# Sequence changes in a minibinder against a MarR family regulator

The target, a MarR family transcriptional regulator from unclassified Methanosarcinaceae, possibly one domain of it: MTIDWNDNFSEYELHIIYKICLRGRICNRHIEGENLCQGVRSDKIGSVKKALKELERKEIIHSYKTQNRYDYCIPNENYRSAINLLKRYAPTYEWIKNI

The starting 94-residue minibinder: NNFFFDANGAFSEEDIRLAEEFIELLDKAFDIFDRVMFEGMSRRERRRSVREHERYVKKLNKVFRKMEKRGVELQFDPELSIEVLEKMLEVLRQ

Predicted complex (target, then binder):
Amino acid sequence: MTIDWNDNFSEYELHIIYKICLRGRICNRHIEGENLCQGVRSDKIGSVKKALKELERKEIIHSYKTQNRYDYCIPNENYRSAINLLKRYAPTYEWIKNI
Amino acid sequence: NNFFFDANGAFSEEDIRLAEEFIELLDKAFDIFDRVMFEGMSRRERRRSVREHERYVKKLNKVFRKMEKRGVELQFDPELSIEVLEKMLEVLRQ
């Protein structure tokens, strides 16, 4: 029931959280699953999709089916915790070091 | 008032327009970074993209100041997003 923000998060889960949070996709606005895969090497897209399912299972993000696609957002109550998670991992990953 | 606002009050059409403009500019600036960092790009294309990114960041700051003056508050941290984009601009200029 309670989200474990101290759990281990994959690079792909962090990628998704980063894109959603920095672009302000709180659940009154959503981002397309295709955009979350943009810039990801083709051999890693499966890993992004797996991470999307895991983040949804963890209740960190929500999914919506719109017009034969899935879109994603982060609930407002999760936003600050997600930012703190990104800051914790910022020294580890080149692409989020600017948080 | 359904997309980006703190639940604190009634919002005018202008407040909504400003918030939507801010979000659109954010998306455009982040999309430029993704293209430069993850797609092959000529030196000429890169320089053009850096100038475009800089223009969006300047517009973002201008729109944000207008939002501050009007008391428009978003559900996420726009200053953090702007700060990240400014640091990205430094990276893009290398």

The target site combined helical residues, including Y18, K19, L22, R23, Y79, R80 and I83, with loop residues, including G24, R25, I26, R29, N98 and I99. The binder met it with helices 1 and 3 and its loops. All structures and outcomes here were computed, and none was measured. Residues belong to the binder unless marked as the target's.

## L26F and D34M

In helix 1, L26 packed against target R23, and D34 formed salt bridges with target K19 and R23. The mutant was predicted to weaken binding greatly and had no reliable pose. Lost charge pairing or the bulkier ring could have been responsible.

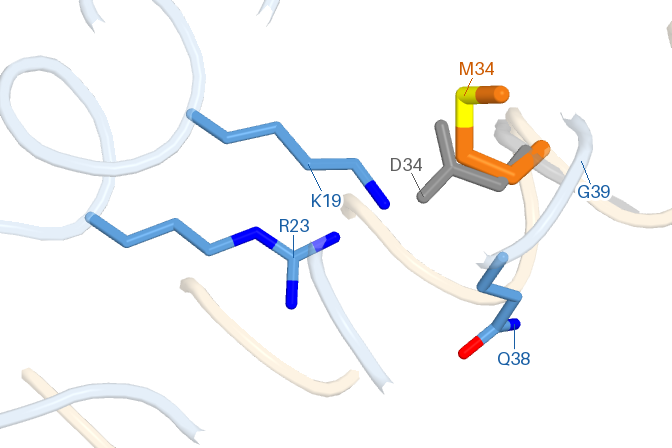
D34M overlaid on the earlier pose near target K19 and R23, with the old side chain gray, the new one orange and target residues blue. Only one of the repeated predictions is pictured each time, with dashes for its possible hydrogen bonds; a bond that most other predictions lack is treated as absent in the text.

## F4I, D31E, D77A and K87E

F4 touched target R29, D31 paired with target R23, and K87 lay against target N98. Loop residue D77 packed against target Y79, shared a backbone hydrogen bond with it and paired with target R80. The mutant came out far behind in the prediction. No dependable pose emerged, although alanine could not have kept the R80 salt bridge.

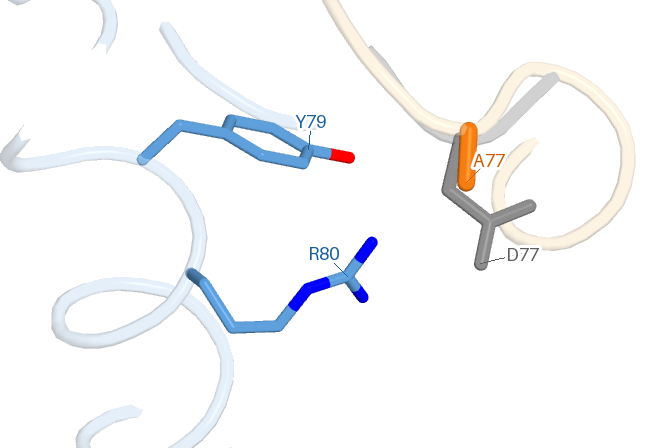
D77A overlaid on the earlier pose near target Y79 and R80.

## D27E, D34P, S81A and V91A

D27 paired with target R25, and D34 with target K19 and R23. In helix 3, S81 hydrogen-bonded to the target L22 backbone and V91 grazed target N98. By the model, binding became much less likely, and placement was uncertain. Proline may have distorted helix 1, and alanine lacked serine's hydroxyl.

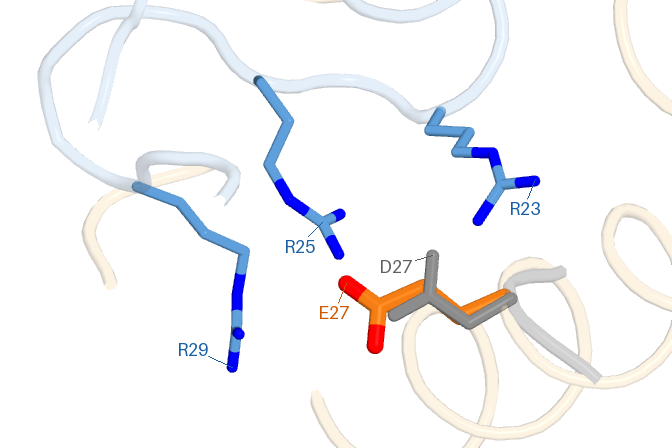
D27E overlaid on the earlier pose near target R23, R25 and R29.

## F3E and L26F

Loop residue F3 brushed target N28, and L26 rested on target R23. These changes were expected to hurt severely and left the pose unresolved. Both mutants containing F26 had fared poorly, suggesting crowding, but L26F was never tested alone.

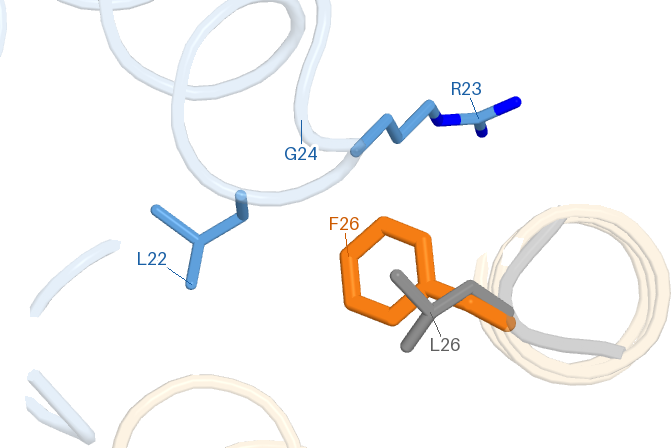
L26F overlaid on the earlier pose near target L22, R23 and G24.

## D77H and V84E

D77 engaged target Y79 and R80, while V84 packed against target L22 and I99. The pair was predicted to be highly damaging, with no convincing complex. Placing a charge against nonpolar side chains was a plausible cost.

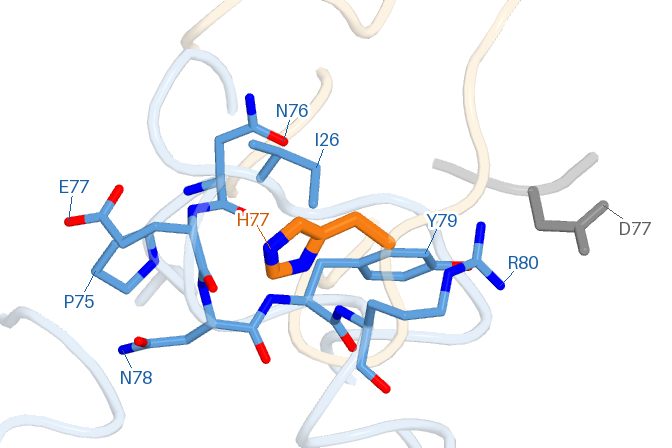
D77H overlaid on the earlier pose near target Y79 and R80.

## F76Y

Loop residue F76 lay against target G24, I26 and Y79. The mutant came out behind in the prediction. Tyrosine kept those partners, but Q75 lost target I26, so the added hydroxyl may have nudged the loop.

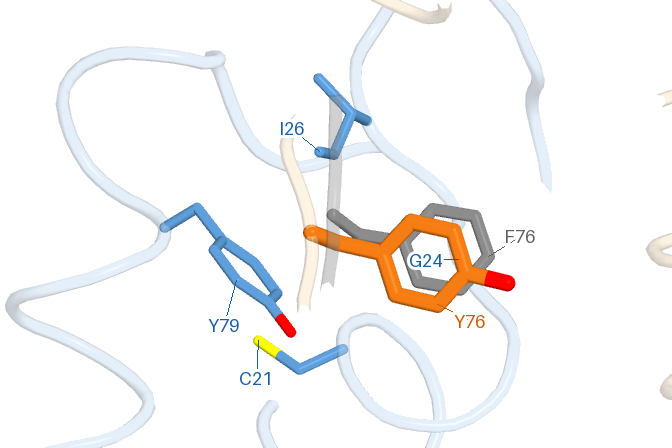
F76Y beside target G24, I26 and Y79.

## D77H

Here only D77, the partner of target Y79 and R80, was replaced. The change was predicted to weaken binding. Histidine retained the Y79 contacts but not the R80 salt bridge, the likely cost. F4 and Q75 also lost their packing.

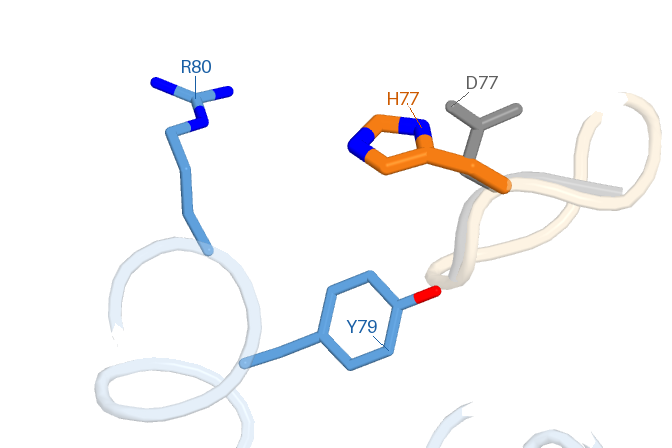
D77H beside target Y79 and R80.

## F3Y

F3 made only glancing contact with target N28. Tyrosine was predicted to be tolerated, without a gain. It packed against target N28 and R29, which apparently added little, and the starting design remained the running best.

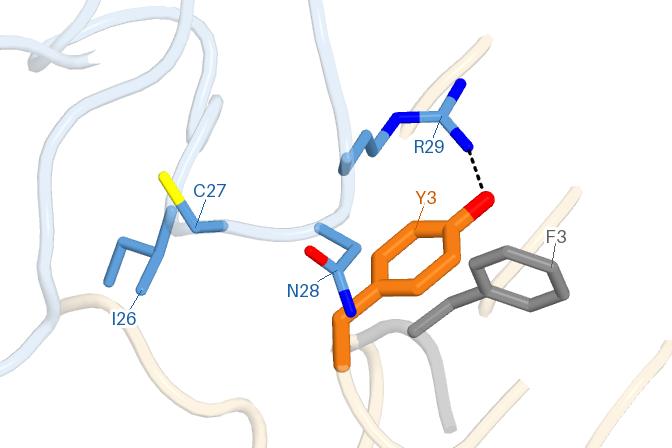
F3Y beside target N28 and R29.

## M88Q

M88, in helix 3, packed against target Y18. The mutant was more likely to bind, by the model, and became the running best. Glutamine only skimmed Y18, and F4 lost target R29, so the contacts did not explain the gain.

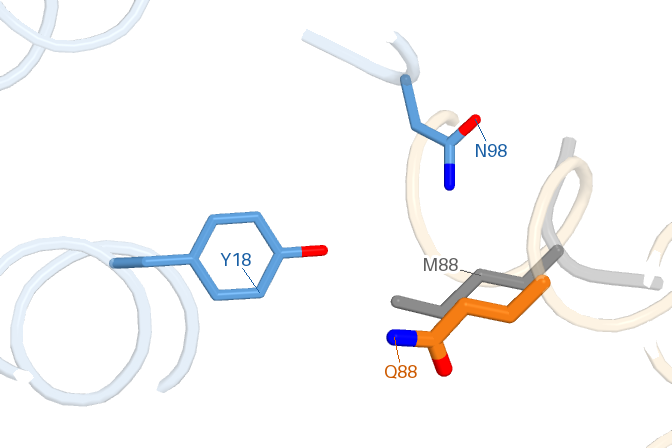
M88Q beside target Y18 and N98.

## F3H, F38Y, F76I and K87E

F38 touched target G39, and F76 covered target G24, I26 and Y79. F3 and K87 now had no steady partners. The combination was expected to hurt badly. H3 reached target N28 and D77 paired with target K87, while Y38 and E87 made only marginal contact. I76 lost target I26, but no single cause could be identified.

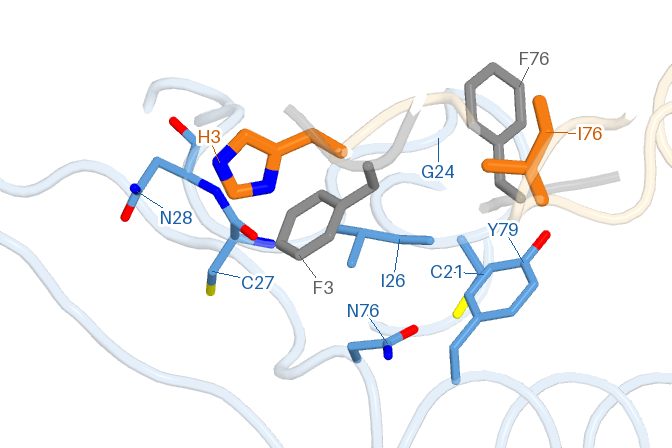
F76I and F3H near target G24, I26, N28 and Y79.

## D34N and F76Y

D34 bridged target K19 and R23, and F76 contacted target G24, I26 and Y79. Binding was predicted to weaken sharply. N34 gave up both salt bridges for packing and a hydrogen bond with target Q38, and Y76 lost target Y79. F76Y alone had cost less in the starting design, suggesting that removing the charge added to the damage.

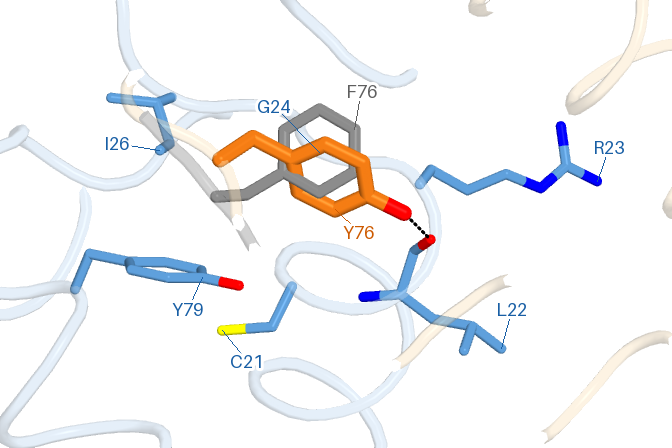
F76Y beside target G24, I26 and Y79.

## I23Y and D34E

I23, in helix 1, packed against target R29, while D34 paired with target K19 and R23. This mutant came out ahead in the prediction and became the running best. Y23 kept R29 and also reached target G24, and E34 preserved both salt bridges, although F38 lost target G39. The broader ring or the longer acid could have helped.

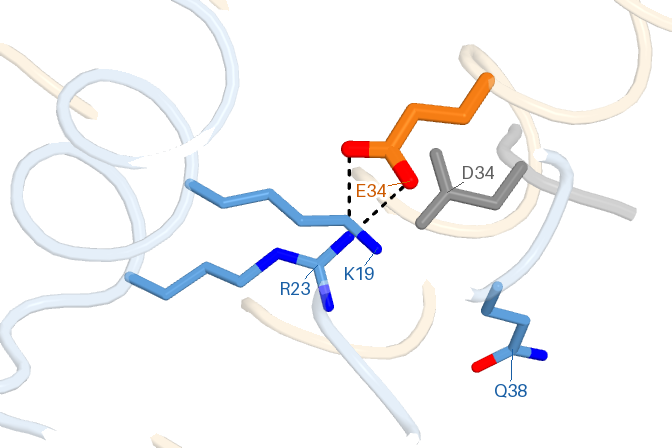
D34E beside target K19, R23 and Q38.

## E34K

E34 faced target K19 and R23. Reversing its charge was predicted to be severely damaging. No trustworthy pose was obtained, consistent with repulsion between lysine and these basic residues.

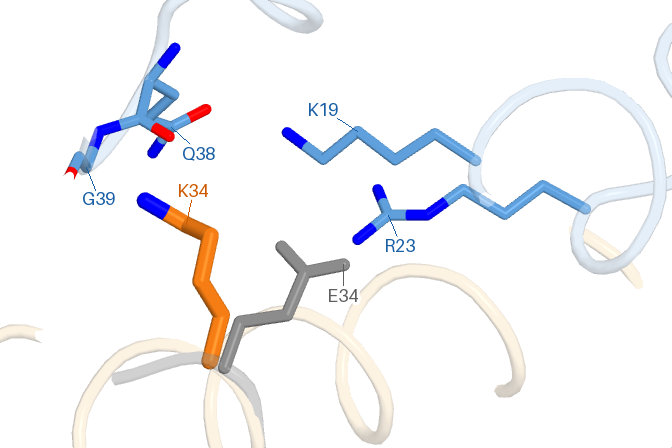
E34K overlaid on the earlier pose near target K19 and R23.

## L26M, F33Y, F76M and R93Q

L26 contacted target R23, and F76 contacted target G24, I26 and Y79. Neither F33 nor R93 had a steady partner. The set was predicted to strengthen binding, and all four changes were carried forward. M26 kept R23, M76 kept G24 and Y79, Y33 grazed target N98, and Q93 stayed clear. V84 gained target N98, while S81 lost packing against target L22. Flexible methionines may have fitted better, but no change was isolated.

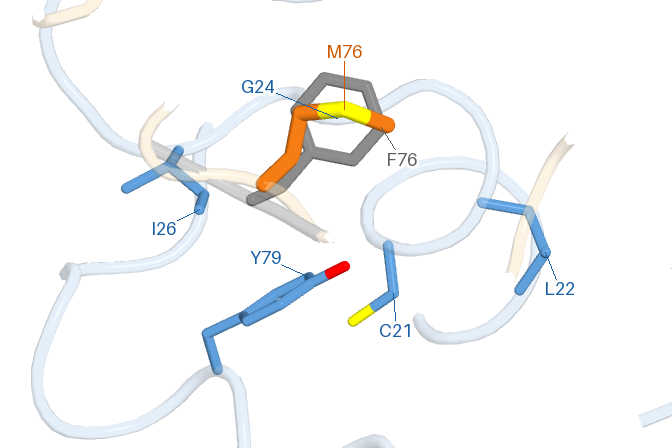
F76M beside target G24, I26 and Y79.

## N8I, E20Y, Q75H and L80F

N8 had no steady partner, E20 now paired with target R29, Q75 touched target I26, and L80 packed against target I83. The mutant fell far behind in the prediction. Y20 lost the salt bridge, H75 made only light contact, and F80 spread across target L22, I83 and K87. The pose shifted and V84 lost target N98 and I99, perhaps because the larger ring pushed helix 3 aside.

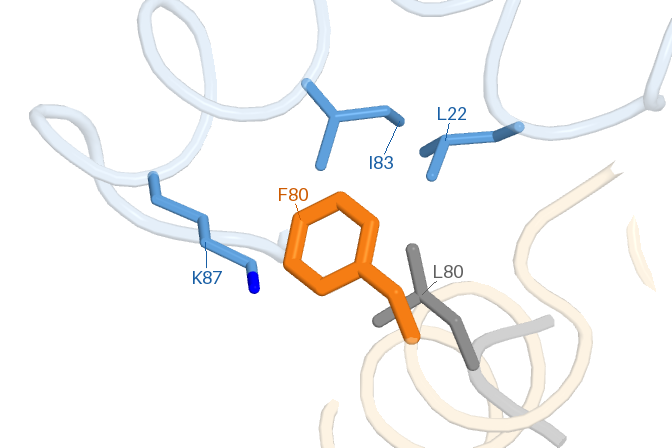
L80F beside target L22, I83 and K87.

## D27Q, E34Q, M76Y and S81V

D27 paired with target R25, and E34 with target K19 and R23. M76 touched target G24 and Y79, and S81 bonded to the target L22 backbone. The mutant was far less likely to bind, by the model, and could not be placed reliably. Neutralizing two acids and removing the serine hydroxyl probably sacrificed important polar interactions.

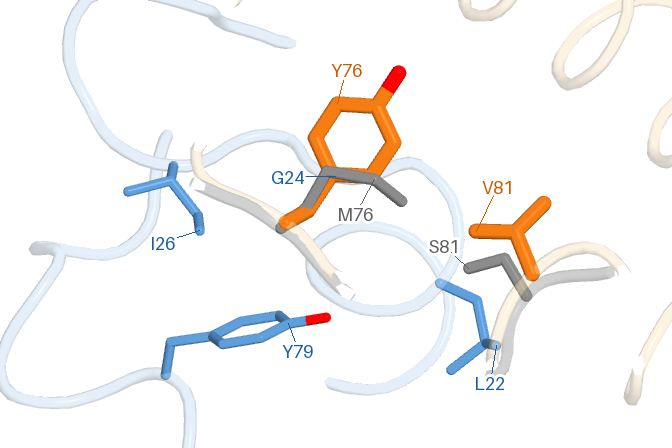
M76Y and S81V overlaid on the earlier pose near target L22, G24 and Y79.

## N8P, Y23S, Y33F and E34D

N8 lacked steady contact, Y23 covered target G24 and R29, Y33 brushed target N98, and E34 bridged target K19 and R23. The changes were expected to hurt. D34 kept both bridges and added target Y18, which F33 also grazed. S23 hydrogen-bonded to target R29, but E20 lost that arginine and V84 lost target N98 and I99. Removing the ring at position 23 may have outweighed the new contacts.

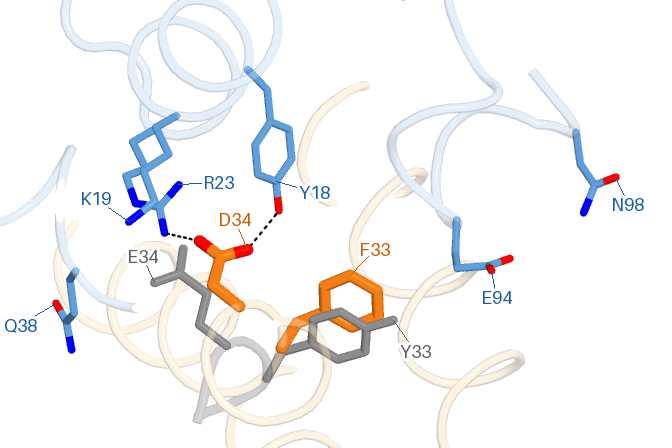
E34D and Y33F near target Y18, K19, R23 and N98.

## A7Q and Q75E

A7 had no steady partner, and Q75 lay against target I26. The prediction was essentially unchanged, and the running best was retained. Q7 stayed clear and E75 kept I26, suggesting that this contact did not require a neutral residue.

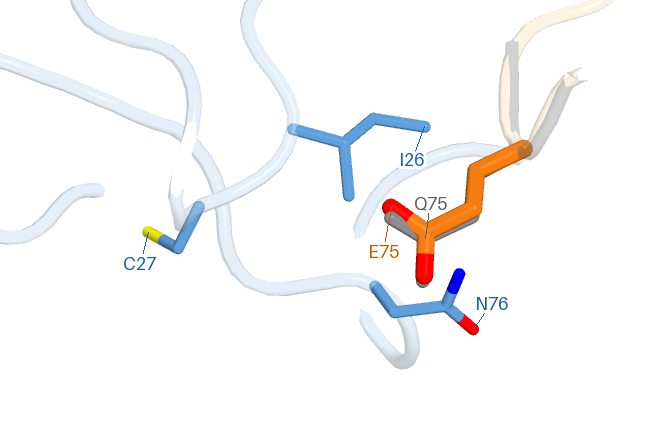
Q75E beside target I26, C27 and N76.

## E34K

E34, still paired with target K19 and R23, was replaced again, now in the updated running best. Lysine was predicted to weaken binding greatly. It lost both bridges and only skimmed target N35 and Q38, again suggesting repulsion. D27 picked up target R23, but E20 lost target R29 and V84 lost target I99.

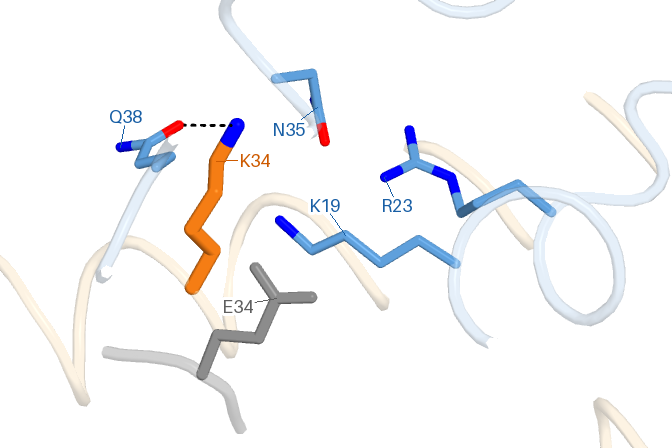
E34K beside target K19, R23, N35 and Q38.

## Final design

The best design carried I23Y, L26M, F33Y, D34E, F76M, M88Q and R93Q. It came out far ahead of the start in the prediction, with a confidently modelled interface.

Its sequence: NNFFFDANGAFSEEDIRLAEEFYELMDKAFDIYERVMFEGMSRRERRRSVREHERYVKKLNKVFRKMEKRGVELQMDPELSIEVLEKQLEVLQQ

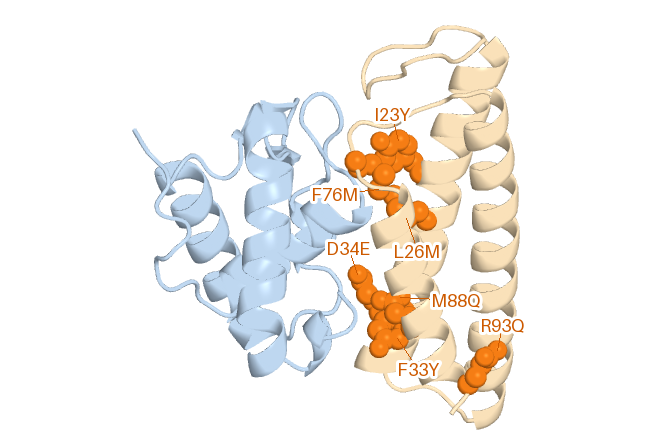
The final complex, with the target pale blue, the binder pale orange and side chains that differ from the start as orange spheres.

## What the predictions favor

The predictions favored acids facing this basic site: E20 at target R29, D27 at R25, D31 at R23, E34 at K19 and R23, and D77 at R80. Single changes supported this at positions 34 and 77, while the others rested on contacts and combined changes.

Between the charges, the favored design packed Y23 against target G24 and R29, M26 and F30 against R23, and M76 against G24 and Y79. Helix 3 offered the modest nonpolar side chains L80 and V84 to target I83, L22 and I99, with S81 bonding to the target L22 backbone. Glutamine was preferred to methionine at 88.

The clearest changes to avoid were lysine at 34, histidine at 77 and tyrosine at 76. Phenylalanine at 26 or 80, an uncharged residue at 34 and glutamate at 84 were also suspect, although they were tested only in combinations.